# Substitutions in an antibody Fv against a DUF465 protein

The target was a DUF465 domain-containing protein from Roseobacteraceae.

Target sequence: MKTKVLERVASVSARVNALKNRKSKLEGEIAAEEGRPAPDTLRLRHLKARKLLIRDQLARYEGVLRTLRPLAGHVAARQKGATG

Starting Fv, numbered sequentially along each chain: VH: EVQLVESGAEVKKPGASVKVSCKASGYTFTNVGIHWVRQAPGQRLEWMGWINPNSGGTKYSQKFQDRVTITRDTSASTAYMELSSLRSEDTAIYYCARGLEEDSGSGSSGLLGDFEYWGQGTLVTVSS VL: QSALTQPASVSGSPGQSITISCTGTSSDVGDLHAVSWFQQHPGKAPKLMLYDVIARPSGVSSRFSGSKSGNTASLTISGLQAEDEADYYCSSGNSDNTVVFGGGTKLTVL

Predicted structure:
């Protein structure tokens, strides 16, 4: 039990990083298409729709982390404070 | 061109172990996680686990965590999957796979399940 | 580890559209924000058809499209062709750094 919260924080953080990496690559694709002489508006809508899906997911996982990080700190403090 | 080339077919007895290799080429090996997926004859795909080749960190499916070990050799650009205590129901094709995009060594690619590149599959037959 | 739920089989006639569903549980399994779909012909490795719910890899026909509503992702194949007959799997990443596949759907083209 004591490491499950810490493992959960690590797992969610890694997933957030994966989503941020995908979002960053999408942002590059959008910028490249917007910089073309005649940008493809359908492609841009598709890329932007994908980006919005990722933003929604990141917001959810950031919310999960906001809940878990105080618990992880509390667990670590209890373990460190135990003079056993 | 990205390629994942697996080791050859294996025939094993119950109780033995098998170690399948997956040699990567066409990209920087440490920039992308390697996943292992199996498929018994006529059955569904089952995710077994992955490794971050940069750090060596792993995560396993709960079903296999007591019997599977995933490792890598960065100098050989090769990942390995070892399954111990084999049973007849472990007869399956074992695939290695990687995600569509590189991640500069964070190991985050493939965790979204977007396996663009697959090995050819390794048949492991477990019979008495 | 939970599986994603797919129908065991679907069928359609050439030229029709069909939809294959992929339903996750509400709690821990793939909130379906990064759903992928794979096509698998007999004796072959799976082929990625869709990722990120709606994205097609290079070389995949626009007849394949994806969507998501709540805990259900969908693959739609329009203009059904004989070569579309295959097994189809969805996948999702979980927040605990695991990946899960659906049980698979056999598509038959009549």

All structures and binding effects described here were predicted by computation, and none was measured experimentally.

## Step 1. VH 101 and VL 95

VH Glu101→Gly + VL Ser95→Phe was predicted to bind worse than the starting Fv, which remained the working design. VH Glu101, in CDR-H3, had formed a salt bridge with target Arg22 and packed against Lys25, while VL Ser95, in CDR-L3, had hydrogen-bonded to target Arg8. The variant could not be placed reliably, but neither new side chain could have supplied those polar interactions.

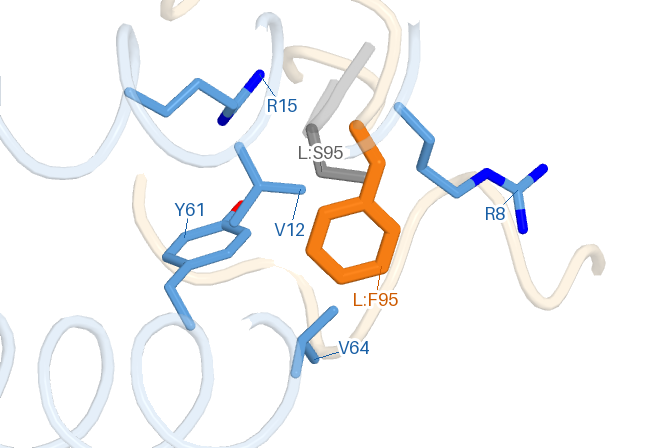
VL Ser95→Phe, with the old side chain in gray, the new one in orange and target residues, including Arg8, Arg15 and Tyr61, in blue. The close-ups each come from a single predicted structure, whose polar contacts are dashed; a bond that most other predictions lack is treated as absent in the text.

## Step 2. VH 101 and 114, VL 94

VH Glu101→Val + VH Asp114→Tyr + VL Asn94→Gly underperformed severely in silico and was discarded. Both VH carboxylates had paired with target Arg22, whereas VL Asn94 had only grazed target Arg15. No dependable binding mode emerged, plausibly because the arginine had lost its charge partners in CDR-H3.

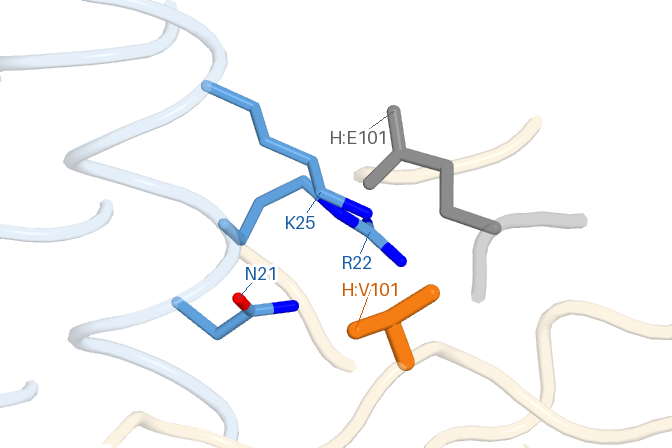
VH Glu101→Val, overlaid on the earlier pose, with target Asn21, Arg22 and Lys25.

## Step 3. VH 103 and VL 51

With VH Asp103→Leu + VL Tyr51→Arg, the Fv was predicted to bind far more weakly, and the pair was dropped. VH Asp103 had scarcely reached target Asn21, but the framework residue VL Tyr51 had rested against target Arg50. An arginine there may have repelled Arg50, although the variant's placement was too uncertain to show this.

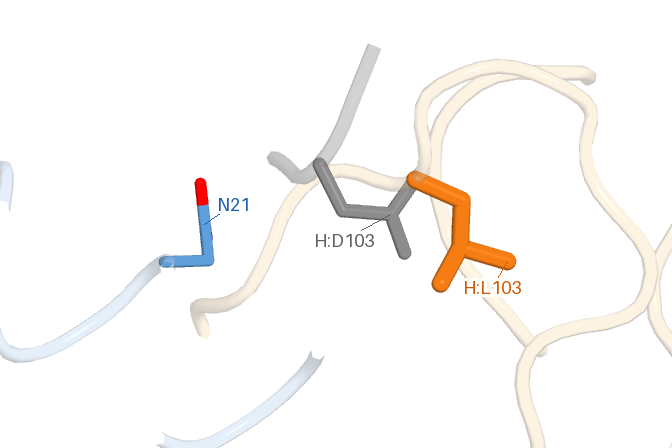
VH Asp103→Leu, overlaid on the earlier pose, beside target Asn21.

## Step 4. VH 111 and VL 34

VH Leu111→Phe + VL Ala34→Ser was predicted to bind better and became the working design. The backbone hydrogen bond between VH Leu111 and target Arg15 gave way to a marginal contact, and VL residue 34 exchanged a faint contact with target Arg15 for one with Leu19.

Elsewhere, VL Ile54 gained packing against target Leu53, VH Glu101 no longer lay near the like-charged target Glu29, and VH Leu112 lost its packing against target Leu19. The benefit may have been indirect, since the new side chains' own contacts did not explain it.

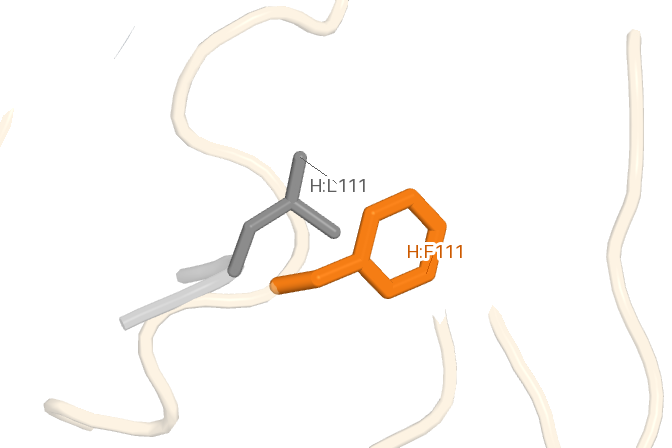
VH Leu111→Phe, with no target residue near enough to be drawn.

## Step 5. VH 112 and VL 54

Much weaker binding was predicted for VH Leu112→Asn + VL Ile54→Leu, which was not kept. VH Leu112 had packed against target Arg15. VL Ile54, in CDR-L2, had nestled among target His46, Ala49, Arg50 and Leu53, with a backbone hydrogen bond to His46. Added polarity at the first site or altered branching at the second could have spoiled the fit, but the new contacts were unresolved.

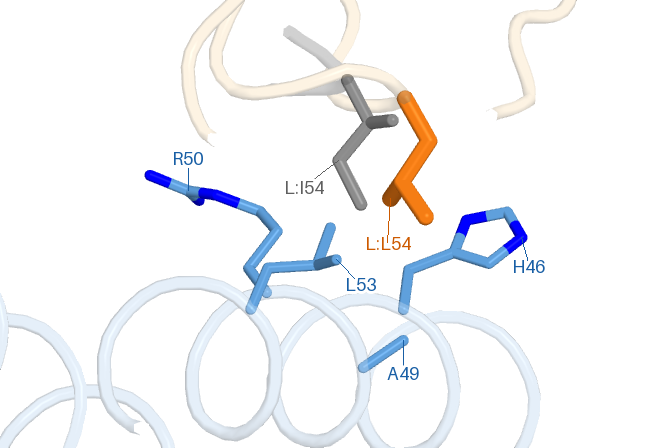
VL Ile54→Leu among target His46, Ala49, Arg50 and Leu53.

## Step 6. VH 102 and 114

The double charge reversal VH Glu102→Arg + VH Asp114→Arg was predicted to bind far worse and was rejected. VH Glu102 had merely brushed target Lys25, while VH Asp114 had formed a salt bridge with target Arg22. No convincing complex was obtained, consistent with attraction turning to repulsion along this basic helix.

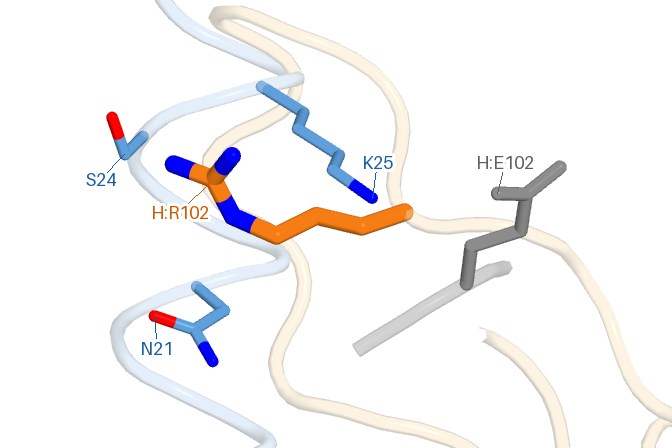
VH Glu102→Arg, overlaid on the earlier pose, with target Asn21, Ser24 and Lys25.

## Step 7. VL 31 and 95

VL Asp31→Tyr + VL Ser95→Gly underperformed in silico, leaving the working design unchanged. VL Asp31, in CDR-L1, had hydrogen-bonded to target Tyr61, and VL Ser95 had made a backbone hydrogen bond with target Ser11. Tyrosine may have fitted poorly, or glycine may have loosened CDR-L3; the modelled arrangement was too doubtful to tell.

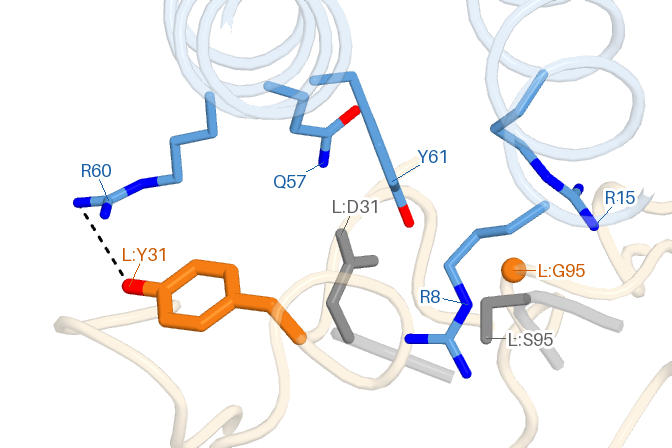
VL Ser95→Gly and VL Asp31→Tyr with target Arg8, Arg15, Gln57, Arg60 and Tyr61.

## Step 8. VH 108 and 114, VL 52

The variant carrying VH Ser108→Val + VH Asp114→Gln + VL Asp52→Pro was predicted to bind much more weakly and was set aside. VH Ser108 had lightly touched target Ala14 and Ala18. Both aspartates had formed salt bridges with target Arg22, and VL Asp52 also with target Arg50. The Fv found no reliable orientation, perhaps through loss of these charges or distortion of CDR-L2 by proline.

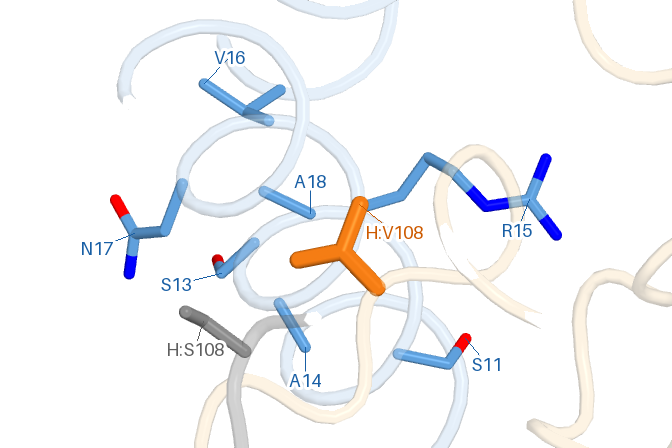
VH Ser108→Val, overlaid on the earlier pose, near target Ala14, Arg15 and Ala18.

## Step 9. VL 34 and 52

VL Ser34→Arg + VL Asp52→Leu underperformed by a wide margin in silico and was not retained. VL Ser34 had only skimmed target Leu19, whereas VL Asp52 had paired with target Arg22 and Arg50. The new geometry was uncertain, but removing an acid and adding a base probably suited this arginine-rich surface poorly.

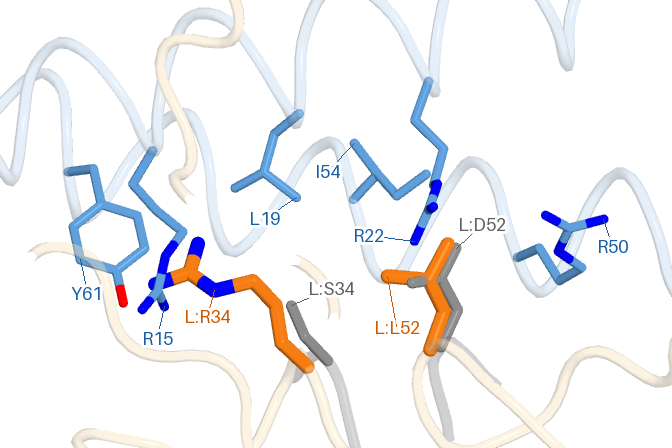
VL Asp52→Leu and VL Ser34→Arg, overlaid on the earlier pose, with target Arg15, Leu19, Arg22 and Arg50.

## Step 10. VH 101 and 112, VL 52

Far worse binding was predicted for VH Glu101→Asp + VH Leu112→Glu + VL Asp52→Trp, so the working design stood. The substitutions shortened one acidic partner of target Arg22, replaced another with a bulky indole and removed the leucine lying against target Arg15. Without a trustworthy structure, their effects could not be traced.

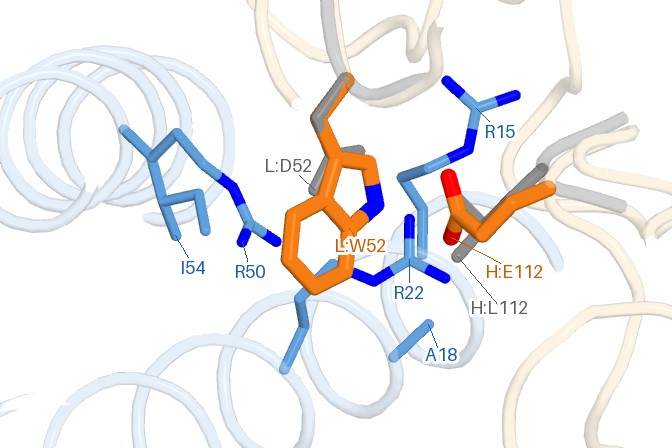
VL Asp52→Trp and VH Leu112→Glu, overlaid on the earlier pose, with target Arg15, Arg22 and Arg50.

## Step 11. VH 101 and 112

VH Glu101→Arg + VH Leu112→Val was predicted to bind far more weakly and was discarded. Arginine put a positive charge where glutamate had paired with target Arg22, and valine offered less reach than the leucine packed against target Arg15. Either could have contributed, as the complex was poorly defined.

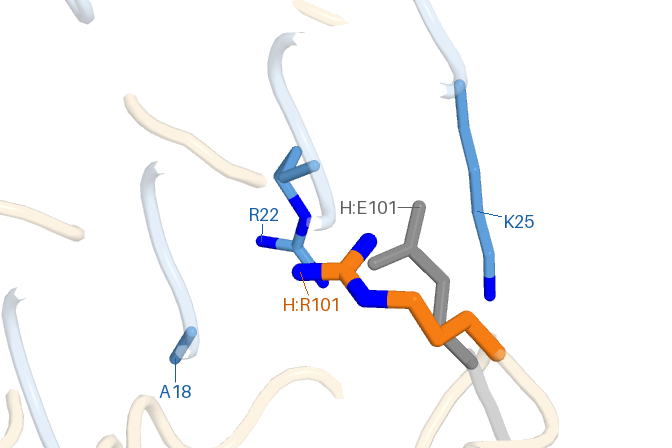
VH Glu101→Arg, overlaid on the earlier pose, with target Ala18, Arg22 and Lys25.

## Step 12. VL 55 and 95

In silico, VL Ala55→Val + VL Ser95→Thr greatly underperformed, and neither substitution was kept. VL Ala55 had sat against target Arg50, and VL Ser95 had shared a backbone hydrogen bond with target Ser11. No firm placement was obtained. One of these sites may have had little room for a larger, β-branched side chain.

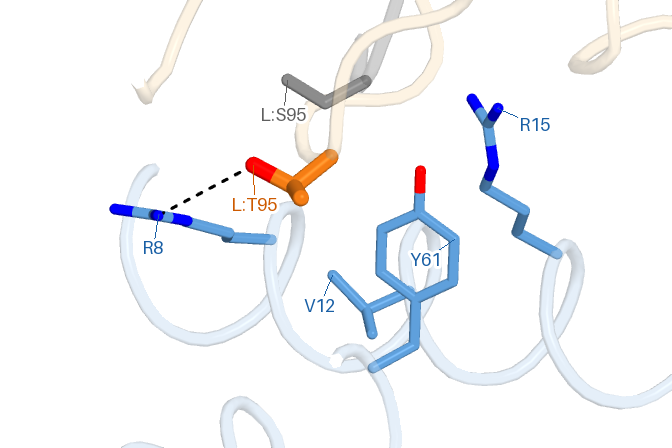
VL Ser95→Thr with target Arg8, Val12, Arg15 and Tyr61.

## Step 13. VH 100 and 114, VL 33

With VH Leu100→Ile + VH Asp114→Glu + VL His33→Leu, the Fv was predicted to bind more tightly, and all three were carried forward. VH Glu114 preserved the salt bridge with target Arg22, which VH residue 100, previously without a steady contact, now just reached. VL residue 33 traded packing against target Gln57 and Tyr61 for a backbone hydrogen bond to Gln57.

The Fv also shifted. VH Glu102 replaced VH Glu101 as a charge partner of target Arg22, VL Asp52 stopped packing against that arginine, and VH Phe111 settled onto target Ala18 and Leu19. This hydrophobic contact may have helped, but no single substitution could be credited.

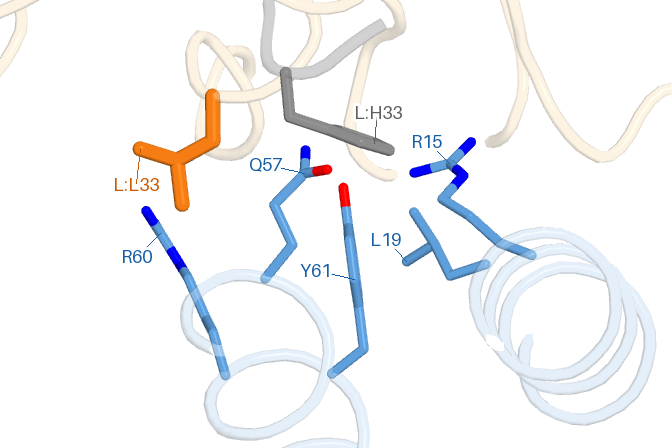
VL His33→Leu with target Arg15, Leu19, Gln57, Arg60 and Tyr61.

## Step 14. VH 110 and VL 33

VH Gly110→Ser + VL Leu33→Met left predicted binding about the same and was not adopted. VH Ser110 made a backbone hydrogen bond to target Arg15, which glycine had only grazed. VL Met33 kept the backbone bond to target Gln57 and added packing against Gln57 and Arg60. VL Asn97, however, lost its packing against target Ser11, possibly offsetting these gains.

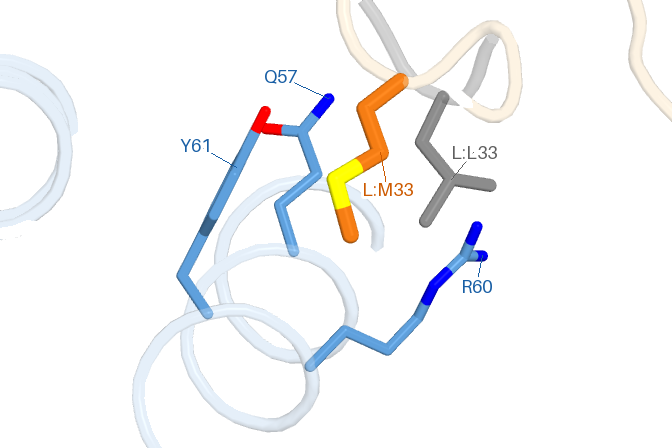
VL Leu33→Met beside target Gln57, Arg60 and Tyr61.

## Step 15. VL 30 and 31

VL Gly30→Asn + VL Asp31→Phe performed comparably in silico, and the working design was retained. Neither CDR-L1 position held a steady target contact before or after the substitutions, which probably explained why so large a chemical change was tolerated.

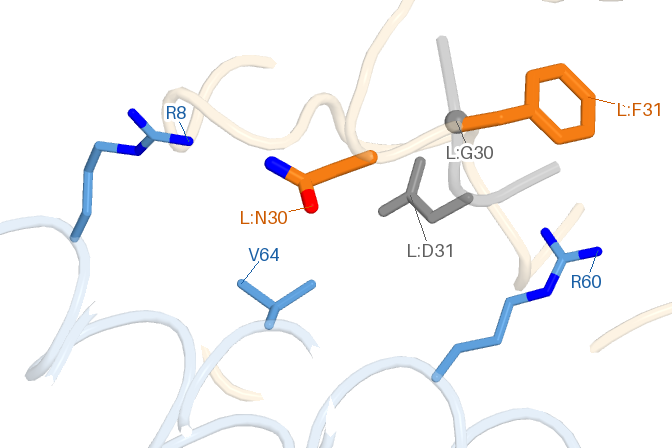
VL Asp31→Phe and VL Gly30→Asn, with the earlier Fv overlaid on the new pose, and target Arg8, Arg60 and Val64.

## Step 16. VH 102 and VL 97

VH Glu102→Asp + VL Asn97→Asp outperformed the working design in silico and replaced it. VL Asn97 had packed against target Ser11 and hydrogen-bonded to Arg15. Aspartate, similar in size but charged, formed salt bridges with target Arg8 and Arg15 and a hydrogen bond to Ser11.

The shortened VH residue 102 gave up its salt bridge with target Arg22 and lay against Ala18, while VL Asp52 regained packing against target Arg22. The new ion pairs in CDR-L3 were a plausible source of the gain, although neither substitution was tested alone.

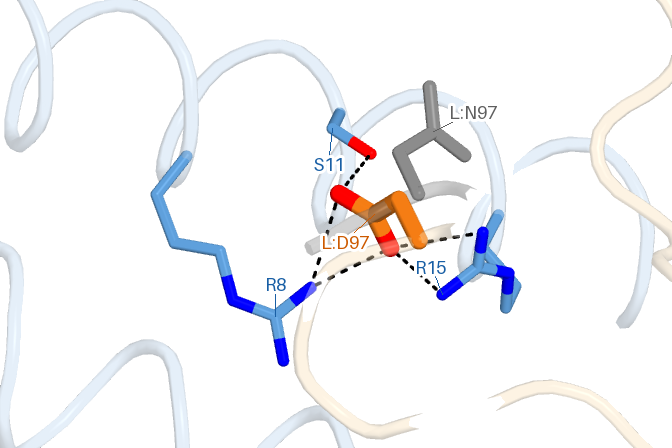
VL Asn97→Asp with target Arg8, Ser11 and Arg15.

## Step 17. VL 31 and 52

VL Asp31→Gln + VL Asp52→Trp was predicted to bind far worse and was rejected. VL Asp31 had by then acquired a salt bridge with target Arg60, which glutamine reduced to packing. VL Asp52 had paired with target Arg22 and hydrogen-bonded to Gln57, whereas tryptophan lay against target His46, Ala49, Arg50 and Leu53.

As the Fv moved, VH Asp102 and Phe111 left target Ala18, and VH Gly110 lost its backbone bond to target Arg15. New packing, including some by VH Phe111 and VL Leu33, apparently could not compensate.

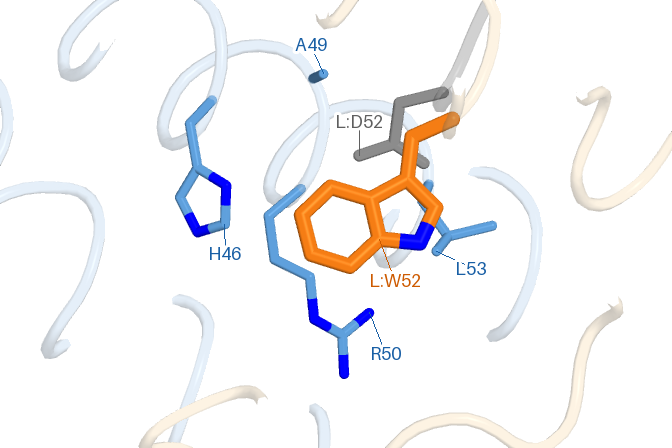
VL Asp52→Trp, with the earlier Fv overlaid on the new pose, and target His46, Ala49, Arg50 and Leu53.

## Step 18. VL 33, 51 and 54

Much weaker binding was predicted for VL Leu33→Trp + VL Tyr51→Trp + VL Ile54→Gln, which was dropped. VL Leu33 had packed against target Arg60 and Tyr61, and VL Tyr51 had leaned on target Arg22 while hydrogen-bonding to Arg50. VL Ile54 had covered the patch around target Ala49 and Leu53. The variant could not be positioned with confidence, so crowding by the indoles and loss of nonpolar packing remained conjectures.

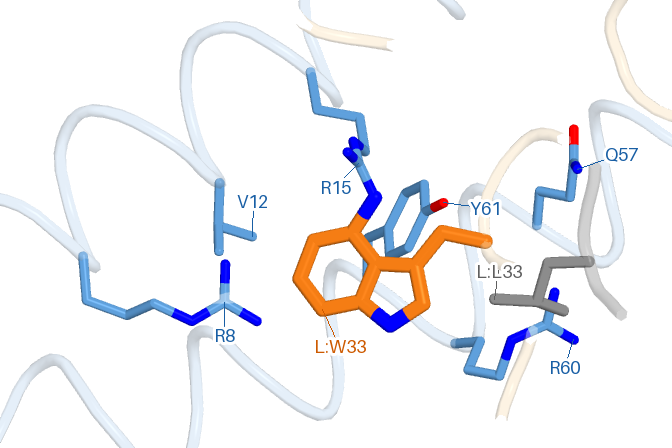
VL Leu33→Trp with target Arg15, Gln57, Arg60 and Tyr61.

## The resulting design and the target's preferences

The best design arose in step 16 and was predicted to bind far better than the starting Fv, although its interface was modelled with only moderate confidence. It carried Leu100→Ile + Glu102→Asp + Leu111→Phe + Asp114→Glu in VH, and His33→Leu + Ala34→Ser + Asn97→Asp in VL.

Final Fv: VH: EVQLVESGAEVKKPGASVKVSCKASGYTFTNVGIHWVRQAPGQRLEWMGWINPNSGGTKYSQKFQDRVTITRDTSASTAYMELSSLRSEDTAIYYCARGIEDDSGSGSSGFLGEFEYWGQGTLVTVSS VL: QSALTQPASVSGSPGQSITISCTGTSSDVGDLLSVSWFQQHPGKAPKLMLYDVIARPSGVSSRFSGSKSGNTASLTISGLQAEDEADYYCSSGNSDDTVVFGGGTKLTVL

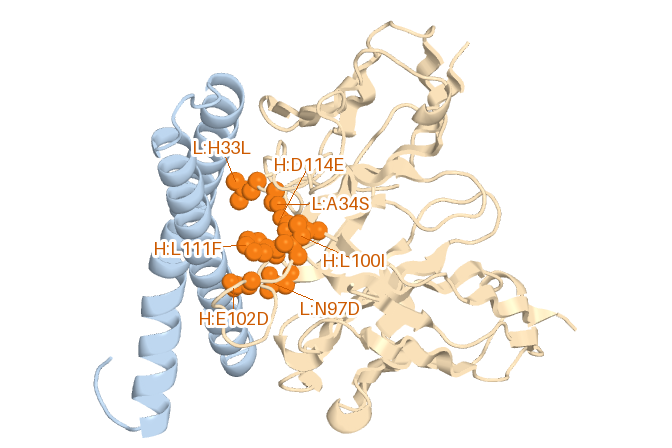
The final complex, with the target in pale blue, the Fv in pale orange and side chains that differ from the start as orange spheres.

The predictions favored carboxylates facing the target's basic helices: VH Glu114 and VL Asp52 at target Arg22, and VL Asp97 between target Arg8 and Arg15. VH Asp103 and VL Asp31 added salt bridges to target Lys25 and Arg60, respectively, although VL Asp31 had been replaceable when out of contact.

Around these charges, the models favored hydrophobic and aromatic packing. VH Phe111 covered target Ala18, Leu19 and Arg22, and VH Leu112 lay against target Arg15. VL Leu33 met target Arg60 and Tyr61, VL Tyr51 spanned target Arg22 and Arg50, and VL Ile54 fitted the target helix from His46 to Leu53. Small residues persisted at VL Ala55 and Ser95.

Because substitutions always came in groups, conclusions about single positions remained inferences. Still, every variant that introduced arginine, or removed the acid at VH 114 or VL 52, was predicted to bind far worse, as was every variant altering VH Leu112, VL Tyr51 or VL Ile54. Overall, the predictions favored preserving those side chains, avoiding added positive charge and keeping the central salt bridges over bulkier packing.